# A nanobody against ACP phosphodiesterase, side chain by side chain

The target, ACP phosphodiesterase from Gammaproteobacteria, possibly a single domain of it: MNYLAHIALAGASPEHRVGGLLGDFVRGPLSGQLPIAIETGITAHRKLDAFVDQQPEIQLFLRRFEKPMRRYAGIVADVVYDHLLAREWTQYYKQPLEEFCLEFYGQLAVYGDTLPPRAQYFLEHAPKIGWLESYSNADNLPLILQRIGQRFRQPVALQDALPIVAQHQEAINSEFHQLYPRLQTFVHSALQEIELN

The starting nanobody: QVQLVEYGGGSVQAGGYLRLSCVASGSISNIFYNGWYRQAPGKERELVASITINGRTYYADSVKGRFTISRDNAKNTVYLQMNSLKPEDTAVYYCAAVLKRDRWKVYWGQGTQVTVSS

Predicted starting complex, target first:
């Protein structure tokens, strides 16, 4: 899962949502240097990633690709899943996607001075260009994947995975619709369990 | 520039009530998000309640059902009604305002002490 899904799955708590984003930027053991509810959100992000890796839907997605692309198909899945979430947002949430994103940017801003540098960069740029919202438009996916692939030490043309995704579009859509509610239940339970500990 | 001033702190017995207010002055037309935060001695600052420009509210589980956040746009004021106060609500309470701009400017008040005795 990518940024949008991690934020949305964190639920209504502003601090859990911030933790949902920060899970991509904070590495290593959590030391209590962030507010406890933010660290709860980071822990839930990590548990979610591990849970998704074990789900049948991700396994079906991965096996559609041949080597060498299969090695990177998890990254492609993360981007495609955020696209499907954004495109079909109203099937999962009453609040419009644009309002949800603006609300999150304001919630994130409260922590601006204490955010890691990469999260500060996100706050500075994502609202201006509508980064989270742009996932709803399939025309943006080639550029998103191209930019991710260019960051590798040996660049990979991840956008070349998109014809395979398009070939299996109906199956992938069905898999996401089955998977996402299960992720909502999982993260809700994980957040409660972390807070009890 | 925006300045925030908290009012309404004080001492009260357990079971009592207080109403905090946060009065904003200055260039306030873009206040998108208001929050009440609290910090007890030796603890990290925590979110208590928040309200967005569209009126959407959030409450921490520890205060849900006892505290109510509200905003009066005509007075540029955000309130926190605190009912059924407990000793564990003792803290310095801070208000925050987030303005919607390219960089999402954040302003904090100086804080007001709330003390709840048994």
């Amino acid at each position: 899962m990518n940024y949008l899904a991690h934020i949305a799955l964190a639920g209504a708590s502003p601090e859990h949502r911030v933790g949902g984003l920060l899970g991509d930027f904070v590495r290593g053991p959590l030391s209590g240097q962030l507010p406890i509810a933010i660290e709860t959100g980071i822990t839930a992000h990590r548990k979610l990633d591990a849970f998704v890796d074990q789900q049948p839907e991700i396994q079906l997605f991965l096996r559609r690709f041949e080597k060498p692309m299969r090695r990177y198909a998890g990254i492609v899945a993360d981007v495609v899943y955020d696209h499907l979430l954004a495109r079909e947002w109203t099937q999962y949430y009453k609040q419009p996607l644009e309002e949800f994103c603006l609300e999150f940017y304001g919630q994130l801003a409260v922590y601006g001075d204490t955010l890691p540098p990469r999260a500060q960069y996100f706050l500075e740029h994502a609202p201006k260009i509508g980064w989270l919202e742009s996932y709803s438009n399939a025309d943006n996916l080639p550029l998103i994947l191209q930019r991710i692939g260019q960051r590798f030490r040996q660049p990979v043309a991840l956008q070349d995975a998109l014809p395979i995704v398009a070939q299996h579009q109906e199956a992938i859509n069905s898999e996401f619709h089955q998977l996402y509610p299960r992720l909502q239940t999982f993260v809700h339970s994980a957040l409660q369990e972390i807070e009890l500990n | 520039q925006v300045q925030l001033v908290e009012y309404g702190g004080g001492s009260v017995q357990a079971g009592g009530y207080l109403r905090l207010s946060c009065v904003a002055s200055g260039s306030i037309s873009n206040i998108f998000y208001n929050g009440w935060y609290r910090q007890a001695p030796g603890k990290e600052r925590e979110l208590v309640a928040s309200i967005t420009i569209n009126g959407r509210t959030y409450y921490a589980d520890s205060v849900k059902g006892r505290f109510t956040i509200s905003r009066d746009n005509a007075k540029n004021t955000v309130y926190l009604q605190m009912n059924s106060l407990k000793p564990e609500d003792t803290a310095v309470y801070y208000c925050a305002a987030v303005l919607k701009r390219d960089r999402w400017k954040v302003y904090w008040g100086q804080g007001t002490q709330v003390t709840v005795s048994s």

The site centered on a helical stretch of the target from Glu99 to Tyr111. It was flanked by a patch at Ala12, Ser13 and Pro14, and by a helix carrying Glu124, Pro127 and Lys128. The nanobody met it with its three CDR loops and part of its framework.

We will number each chain sequentially, without an antibody scheme. The structures were all computed, so take every effect on binding as a prediction, not a measurement.

## CDR2 and the patch around Pro14

We began with Tyr58Arg, in the nanobody's CDR2, where the tyrosine lay against the target's Ala12, Ser13 and Pro14. Predicted affinity fell steeply, and the model could no longer place the nanobody reliably. Presumably this compact, uncharged patch suited a flat ring better than a flexible, charged chain. The starting design remained the current lead.

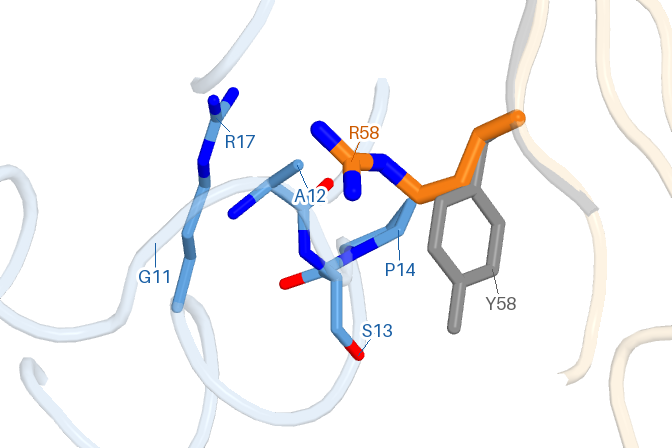
Tyr58Arg laid onto the earlier pose near target Ala12, Ser13 and Pro14, with the old side chain gray, the new one orange and target residues blue. In every panel, a dashed line is a polar contact in that particular model; the discussion ignores those that don't recur across predictions.

The next candidate, Thr52Tyr, replaced a CDR2 threonine that rested on the target's Glu103. It was predicted to bind far worse and was dropped. With no trustworthy pose there were no new contacts to inspect, but a large ring may not have fitted in the threonine's space.

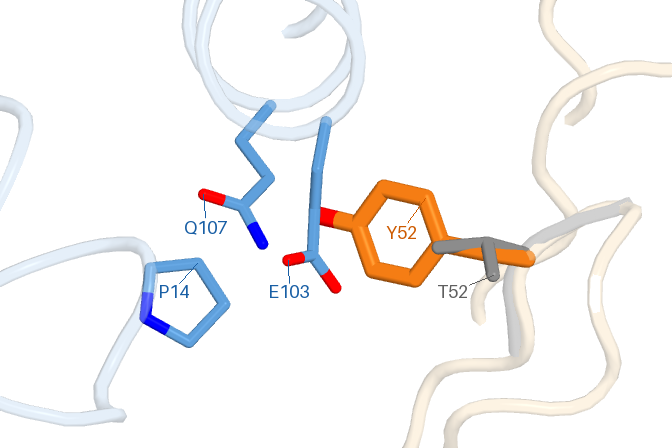
Thr52Tyr laid onto the earlier pose, with target Pro14, Glu103 and Gln107.

## The helix around Glu103 and Gly106

Then came Asn54Tyr + Arg56Asn + Trp104Phe. In CDR2, Asn54 only grazed the target's Glu99, while Arg56 touched Gln95 and formed a salt bridge with Glu103. In CDR3, Trp104 covered the target's Leu102, Tyr105, Gly106 and Pro127.

Predicted binding was stronger, and this became the current lead. Tyr54 settled against Glu99, and both Asn56 and the unchanged Thr52 hydrogen-bonded to Glu103. Phe104 kept the tryptophan's partners except Leu102. Neutral hydrogen bonds and extra packing may have made up for the lost salt bridge, but this comparison could not divide the credit among the mutations.

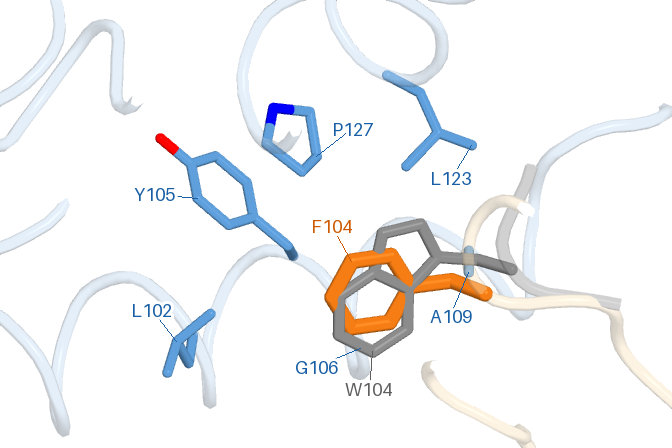
Trp104Phe among target Leu102, Tyr105, Gly106, Ala109 and Pro127.

Val98Ala shortened a CDR3 side chain that had only brushed the target's Gly106, Ala109 and Val110. The modelled interface improved greatly, and the mutation was carried forward. Ala98 sat against Gly106, while the nanobody's Tyr33 gained contact with Pro14 and Gly106, and its Tyr54 with Glu103. Glycine leaves a flat spot on a helix, and trimming the side chain opposite it probably let the surfaces close together.

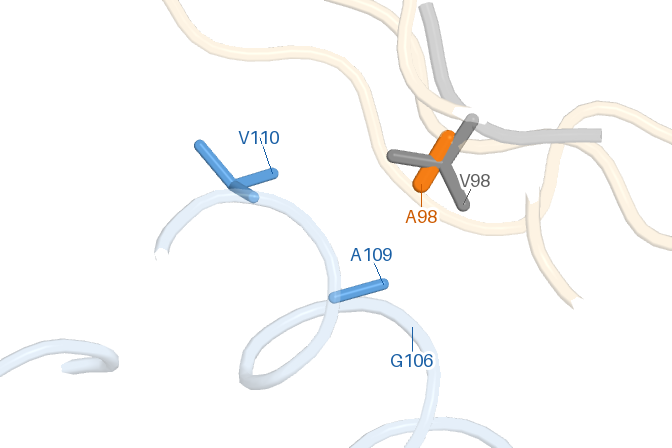
Val98Ala opposite target Gly106, Ala109 and Val110.

In CDR1, Phe32Val changed a ring that by now leaned on the target's Leu102. Predicted affinity rose, giving us a new lead. Valine kept the Leu102 contact and the nanobody's Tyr54 now reached that leucine too, although Tyr33 lost Pro14. A compact hydrophobic group likely covered the leucine while leaving room for its neighbor.

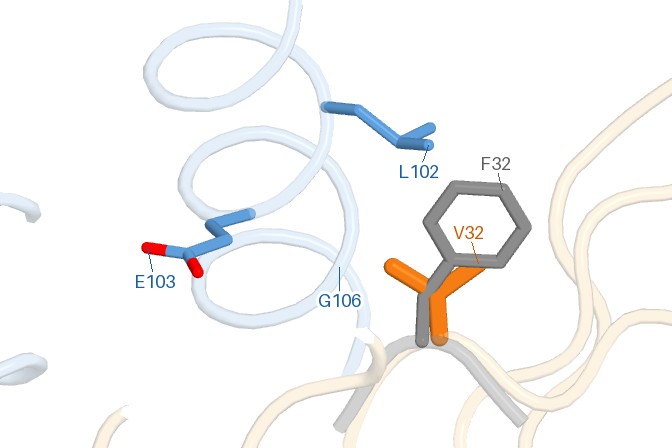
Phe32Val beside target Leu102, Glu103 and Gly106.

At the same position, Val32Ser put a small polar group in place of the valine touching Leu102. Predicted binding was much weaker, so valine stayed. Serine lost Leu102 and only skimmed Gly106. The nanobody's Lys100 picked up contact with the leucine, apparently without compensating. Position 32 seemed to need a nonpolar side chain big enough to reach it.

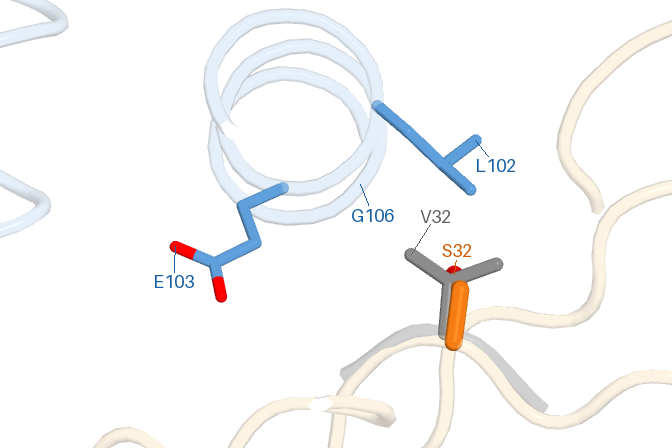
Val32Ser with target Leu102, Glu103 and Gly106.

## The acidic flanks at Glu124 and Glu99

Arg103Val removed a CDR3 arginine that formed a salt bridge with the target's Glu124. Predicted affinity hardly moved, and the current lead stood. Valine made only glancing contact with Glu124 and Lys128. The bridge may have been worth little because water competes for exposed charges, and because the target's positive Lys128 lay nearby.

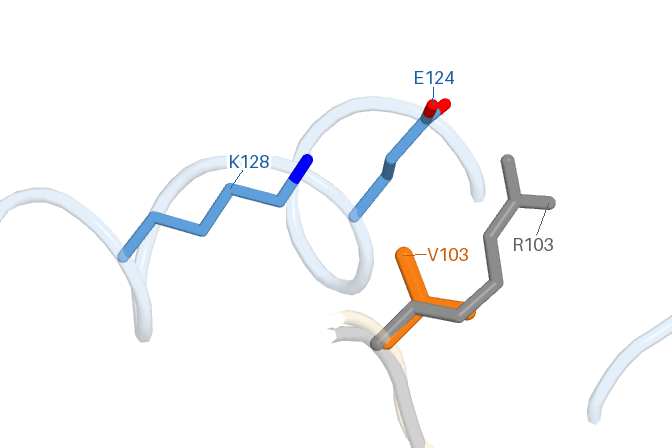
Arg103Val near target Glu124 and Lys128.

Back in CDR2, Tyr54Ala took away the ring spanning the target's Glu99, Leu102 and Glu103. This candidate was expected to reduce affinity and was set aside. Alanine reached only Glu99, the nanobody's Asn56 lost its packing against Glu103, and its Arg103 came close to the like-charged Lys128. The ring had probably been useful for covering the leucine and the nonpolar stems of the glutamates.

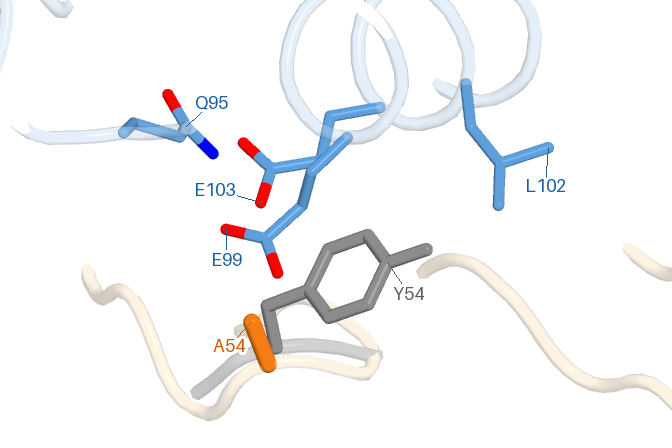
Tyr54Ala with target Gln95, Glu99, Leu102 and Glu103.

## The surface from Pro14 to Pro127

Tyr58Val + Ala98Ile + Phe104Val altered both CDR2 and CDR3. Tyr58 had covered the target's Ala12, Ser13 and Pro14, Ala98 had faced Gly106, and Phe104 had rested on Tyr105, Gly106, Ala109 and Pro127.

The modelled interface deteriorated badly, and none of these mutations was kept. The nanobody took a different pose, with Val58 just reaching Glu103, Ile98 on Tyr105, and Val104 on Leu123 and Trp131. Losing the rings and adding bulk opposite the glycine could each have contributed, and we could not separate them.

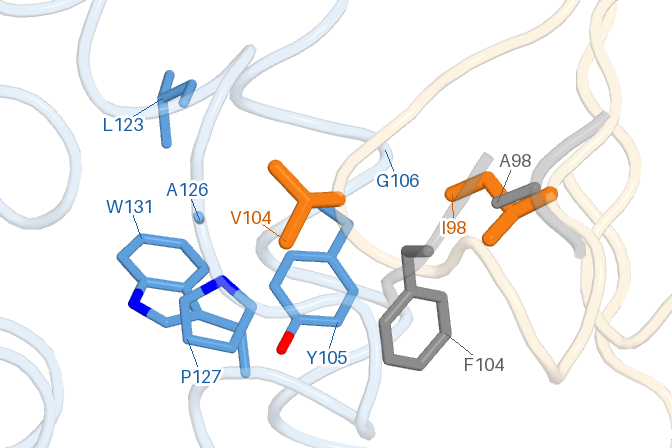
Phe104Val + Ala98Ile, with the old binder laid onto the new pose near target Tyr105, Gly106, Leu123, Pro127 and Trp131.

Ser50Leu enlarged a CDR2 residue that lay just within reach of the target's Pro14. Predicted affinity fell sharply, and serine was retained. No dependable pose emerged, so crowding was only a plausible explanation. A light contact need not mean that there is space to fill.

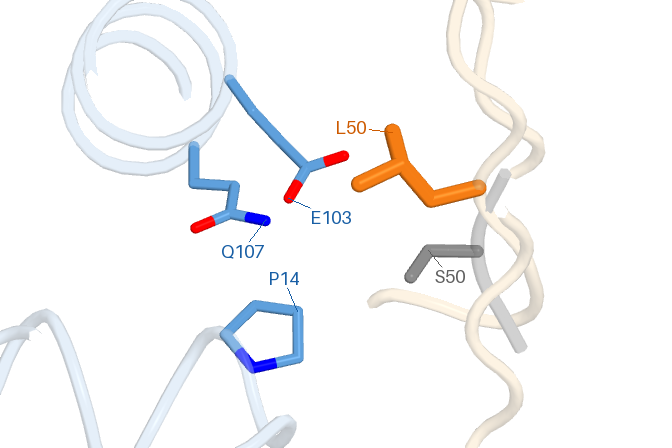
Ser50Leu with target Pro14, Glu103 and Gln107.

## The loops facing Gln95, Leu102 and Lys128

The next candidate combined Tyr54Phe + Asp102Gly + Arg103Thr. The nanobody's Tyr54 lay across Glu99, Leu102 and Glu103. In CDR3, its Asp102 skirted the target's Lys128, and its Arg103 paired with Glu124.

Predicted binding was essentially unchanged, so the current lead stayed. Phe54 kept the tyrosine's partners, Gly102 remained marginal to Lys128, and Thr103 only brushed Glu124 and Lys128. Unless the effects cancelled, neither the tyrosine's hydroxyl nor these CDR3 charges contributed much.

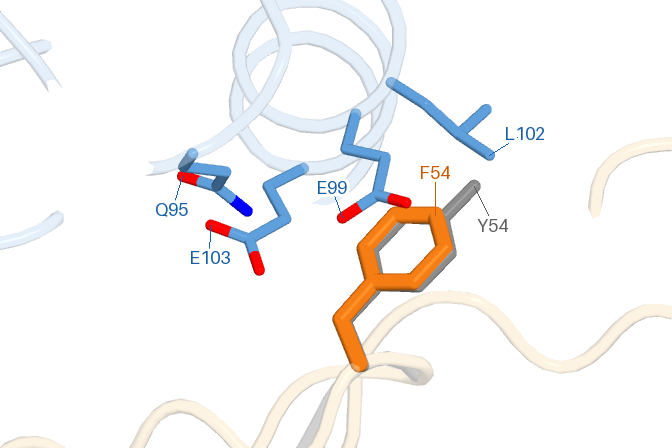
Tyr54Phe with target Gln95, Glu99, Leu102 and Glu103.

Ile53Lys + Tyr54Phe + Arg103Thr again changed the ring on Glu99, Leu102 and Glu103 and the arginine paired with Glu124. It also replaced a CDR2 isoleucine at the fringe of the target's Leu102. The candidate was predicted to bind about as well as the current lead and was not adopted. Phe54 and Thr103 behaved as before, and Lys53 stayed on the fringe, where its charge could probably remain in water.

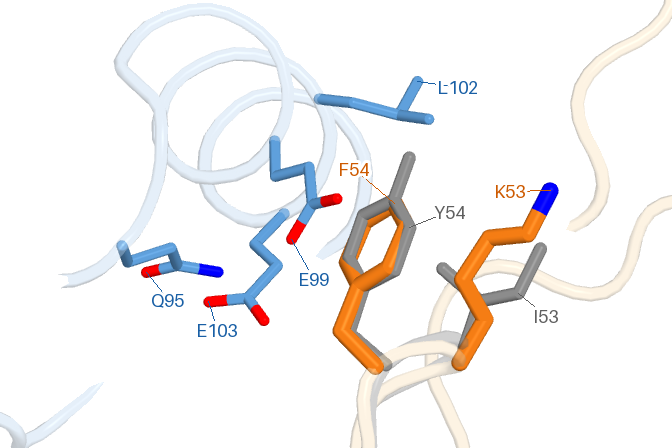
Tyr54Phe + Ile53Lys near target Gln95, Glu99, Leu102 and Glu103.

With Asn56His, we changed the CDR2 asparagine that touched and hydrogen-bonded to the target's Glu103. Predicted affinity held level, and asparagine stayed. Histidine kept those interactions and added packing and hydrogen bonding with Gln95. Either side chain could apparently serve the glutamate, and the added contacts brought no predicted gain.

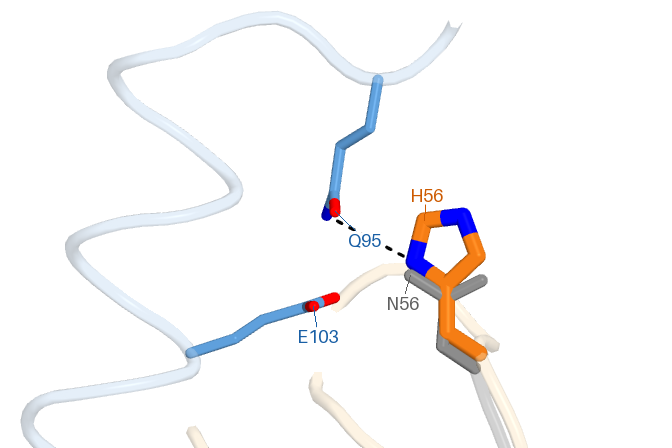
Asn56His beside target Gln95 and Glu103.

Ile53Met revisited the isoleucine that grazed the target's Leu102. The modelled interface was neither better nor worse overall, leaving the current lead in place. Methionine was just as peripheral, though the nanobody's Tyr33 regained Pro14 and its Lys100 touched Leu102. Position 53 seemed to contribute little, whichever of these side chains it carried.

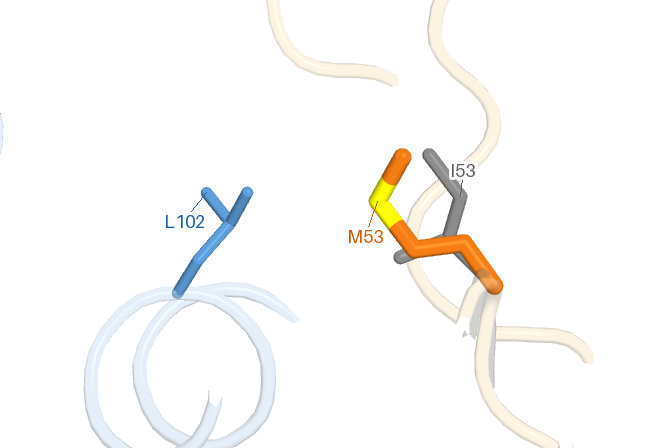
Ile53Met near target Leu102.

Tyr54Asn exchanged the ring over the target's Glu99, Leu102 and Glu103 for the starting design's asparagine. This was expected to reduce affinity greatly, and tyrosine stayed. Asn54 hydrogen-bonded to Glu99 but lost the packing. Alongside alanine and phenylalanine, it suggested that broad aromatic coverage mattered more here than a polar bond. The contacts did not clearly explain why asparagine fared worse than alanine.

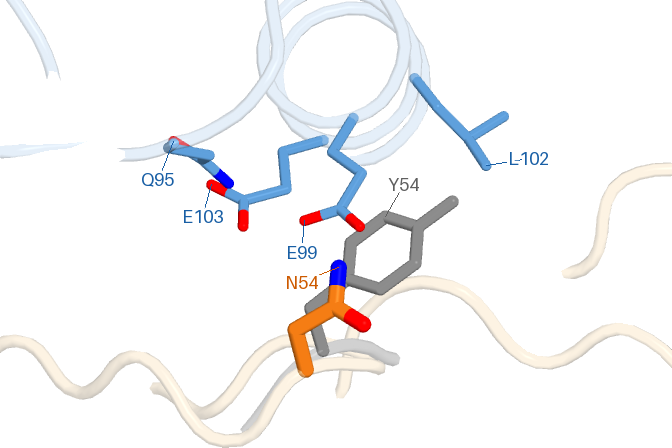
Tyr54Asn with target Gln95, Glu99, Leu102 and Glu103.

## The whole interface

The best design was the lead established by Phe32Val, carrying Phe32Val + Asn54Tyr + Arg56Asn + Val98Ala + Trp104Phe. It was predicted to bind far better than the starting nanobody, with a confidently modelled interface.

Its sequence: QVQLVEYGGGSVQAGGYLRLSCVASGSISNIVYNGWYRQAPGKERELVASITIYGNTYYADSVKGRFTISRDNAKNTVYLQMNSLKPEDTAVYYCAAALKRDRFKVYWGQGTQVTVSS

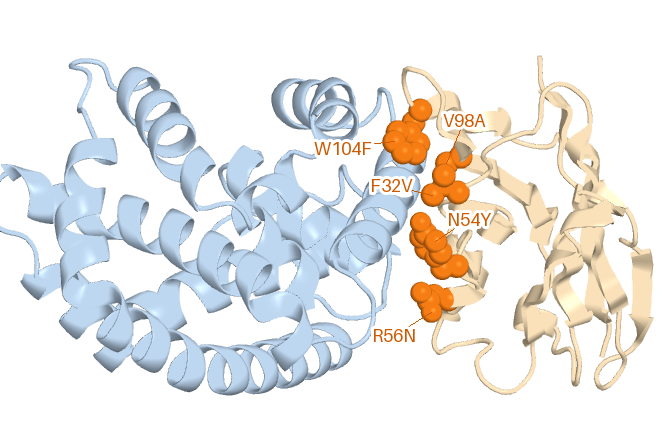
The final complex, with the target pale blue, the nanobody pale orange and the side chains that differ from the start as orange spheres.

So what did the predictions favor for this target? Chiefly, a close fit along its central helix. That meant a small alanine at nanobody position 98 opposite Gly106, a compact hydrophobic valine at 32 against Leu102, and an aromatic ring at 54 across Glu99, Leu102 and Glu103. The target's Glu103 was well served by hydrogen bonds from Thr52 and from asparagine or histidine at 56.

On either side, the favored design kept Tyr58 on the Pro14 patch and Phe104 on Tyr105, Gly106, Ala109 and Pro127, though the phenylalanine was never tested alone. The nanobody's Tyr33, Tyr37, Val106 and Trp108 gathered around the target's Val110 and were never varied. Nanobody positions 53 and 103 tolerated the substitutions tried, as did 102 in one combination, and the salt bridge to Glu124 looked dispensable.

The predictions argued against bulky side chains at nanobody positions 50 and 52, arginine at 58, serine at 32, and giving up the ring at 54, even in exchange for a hydrogen bond.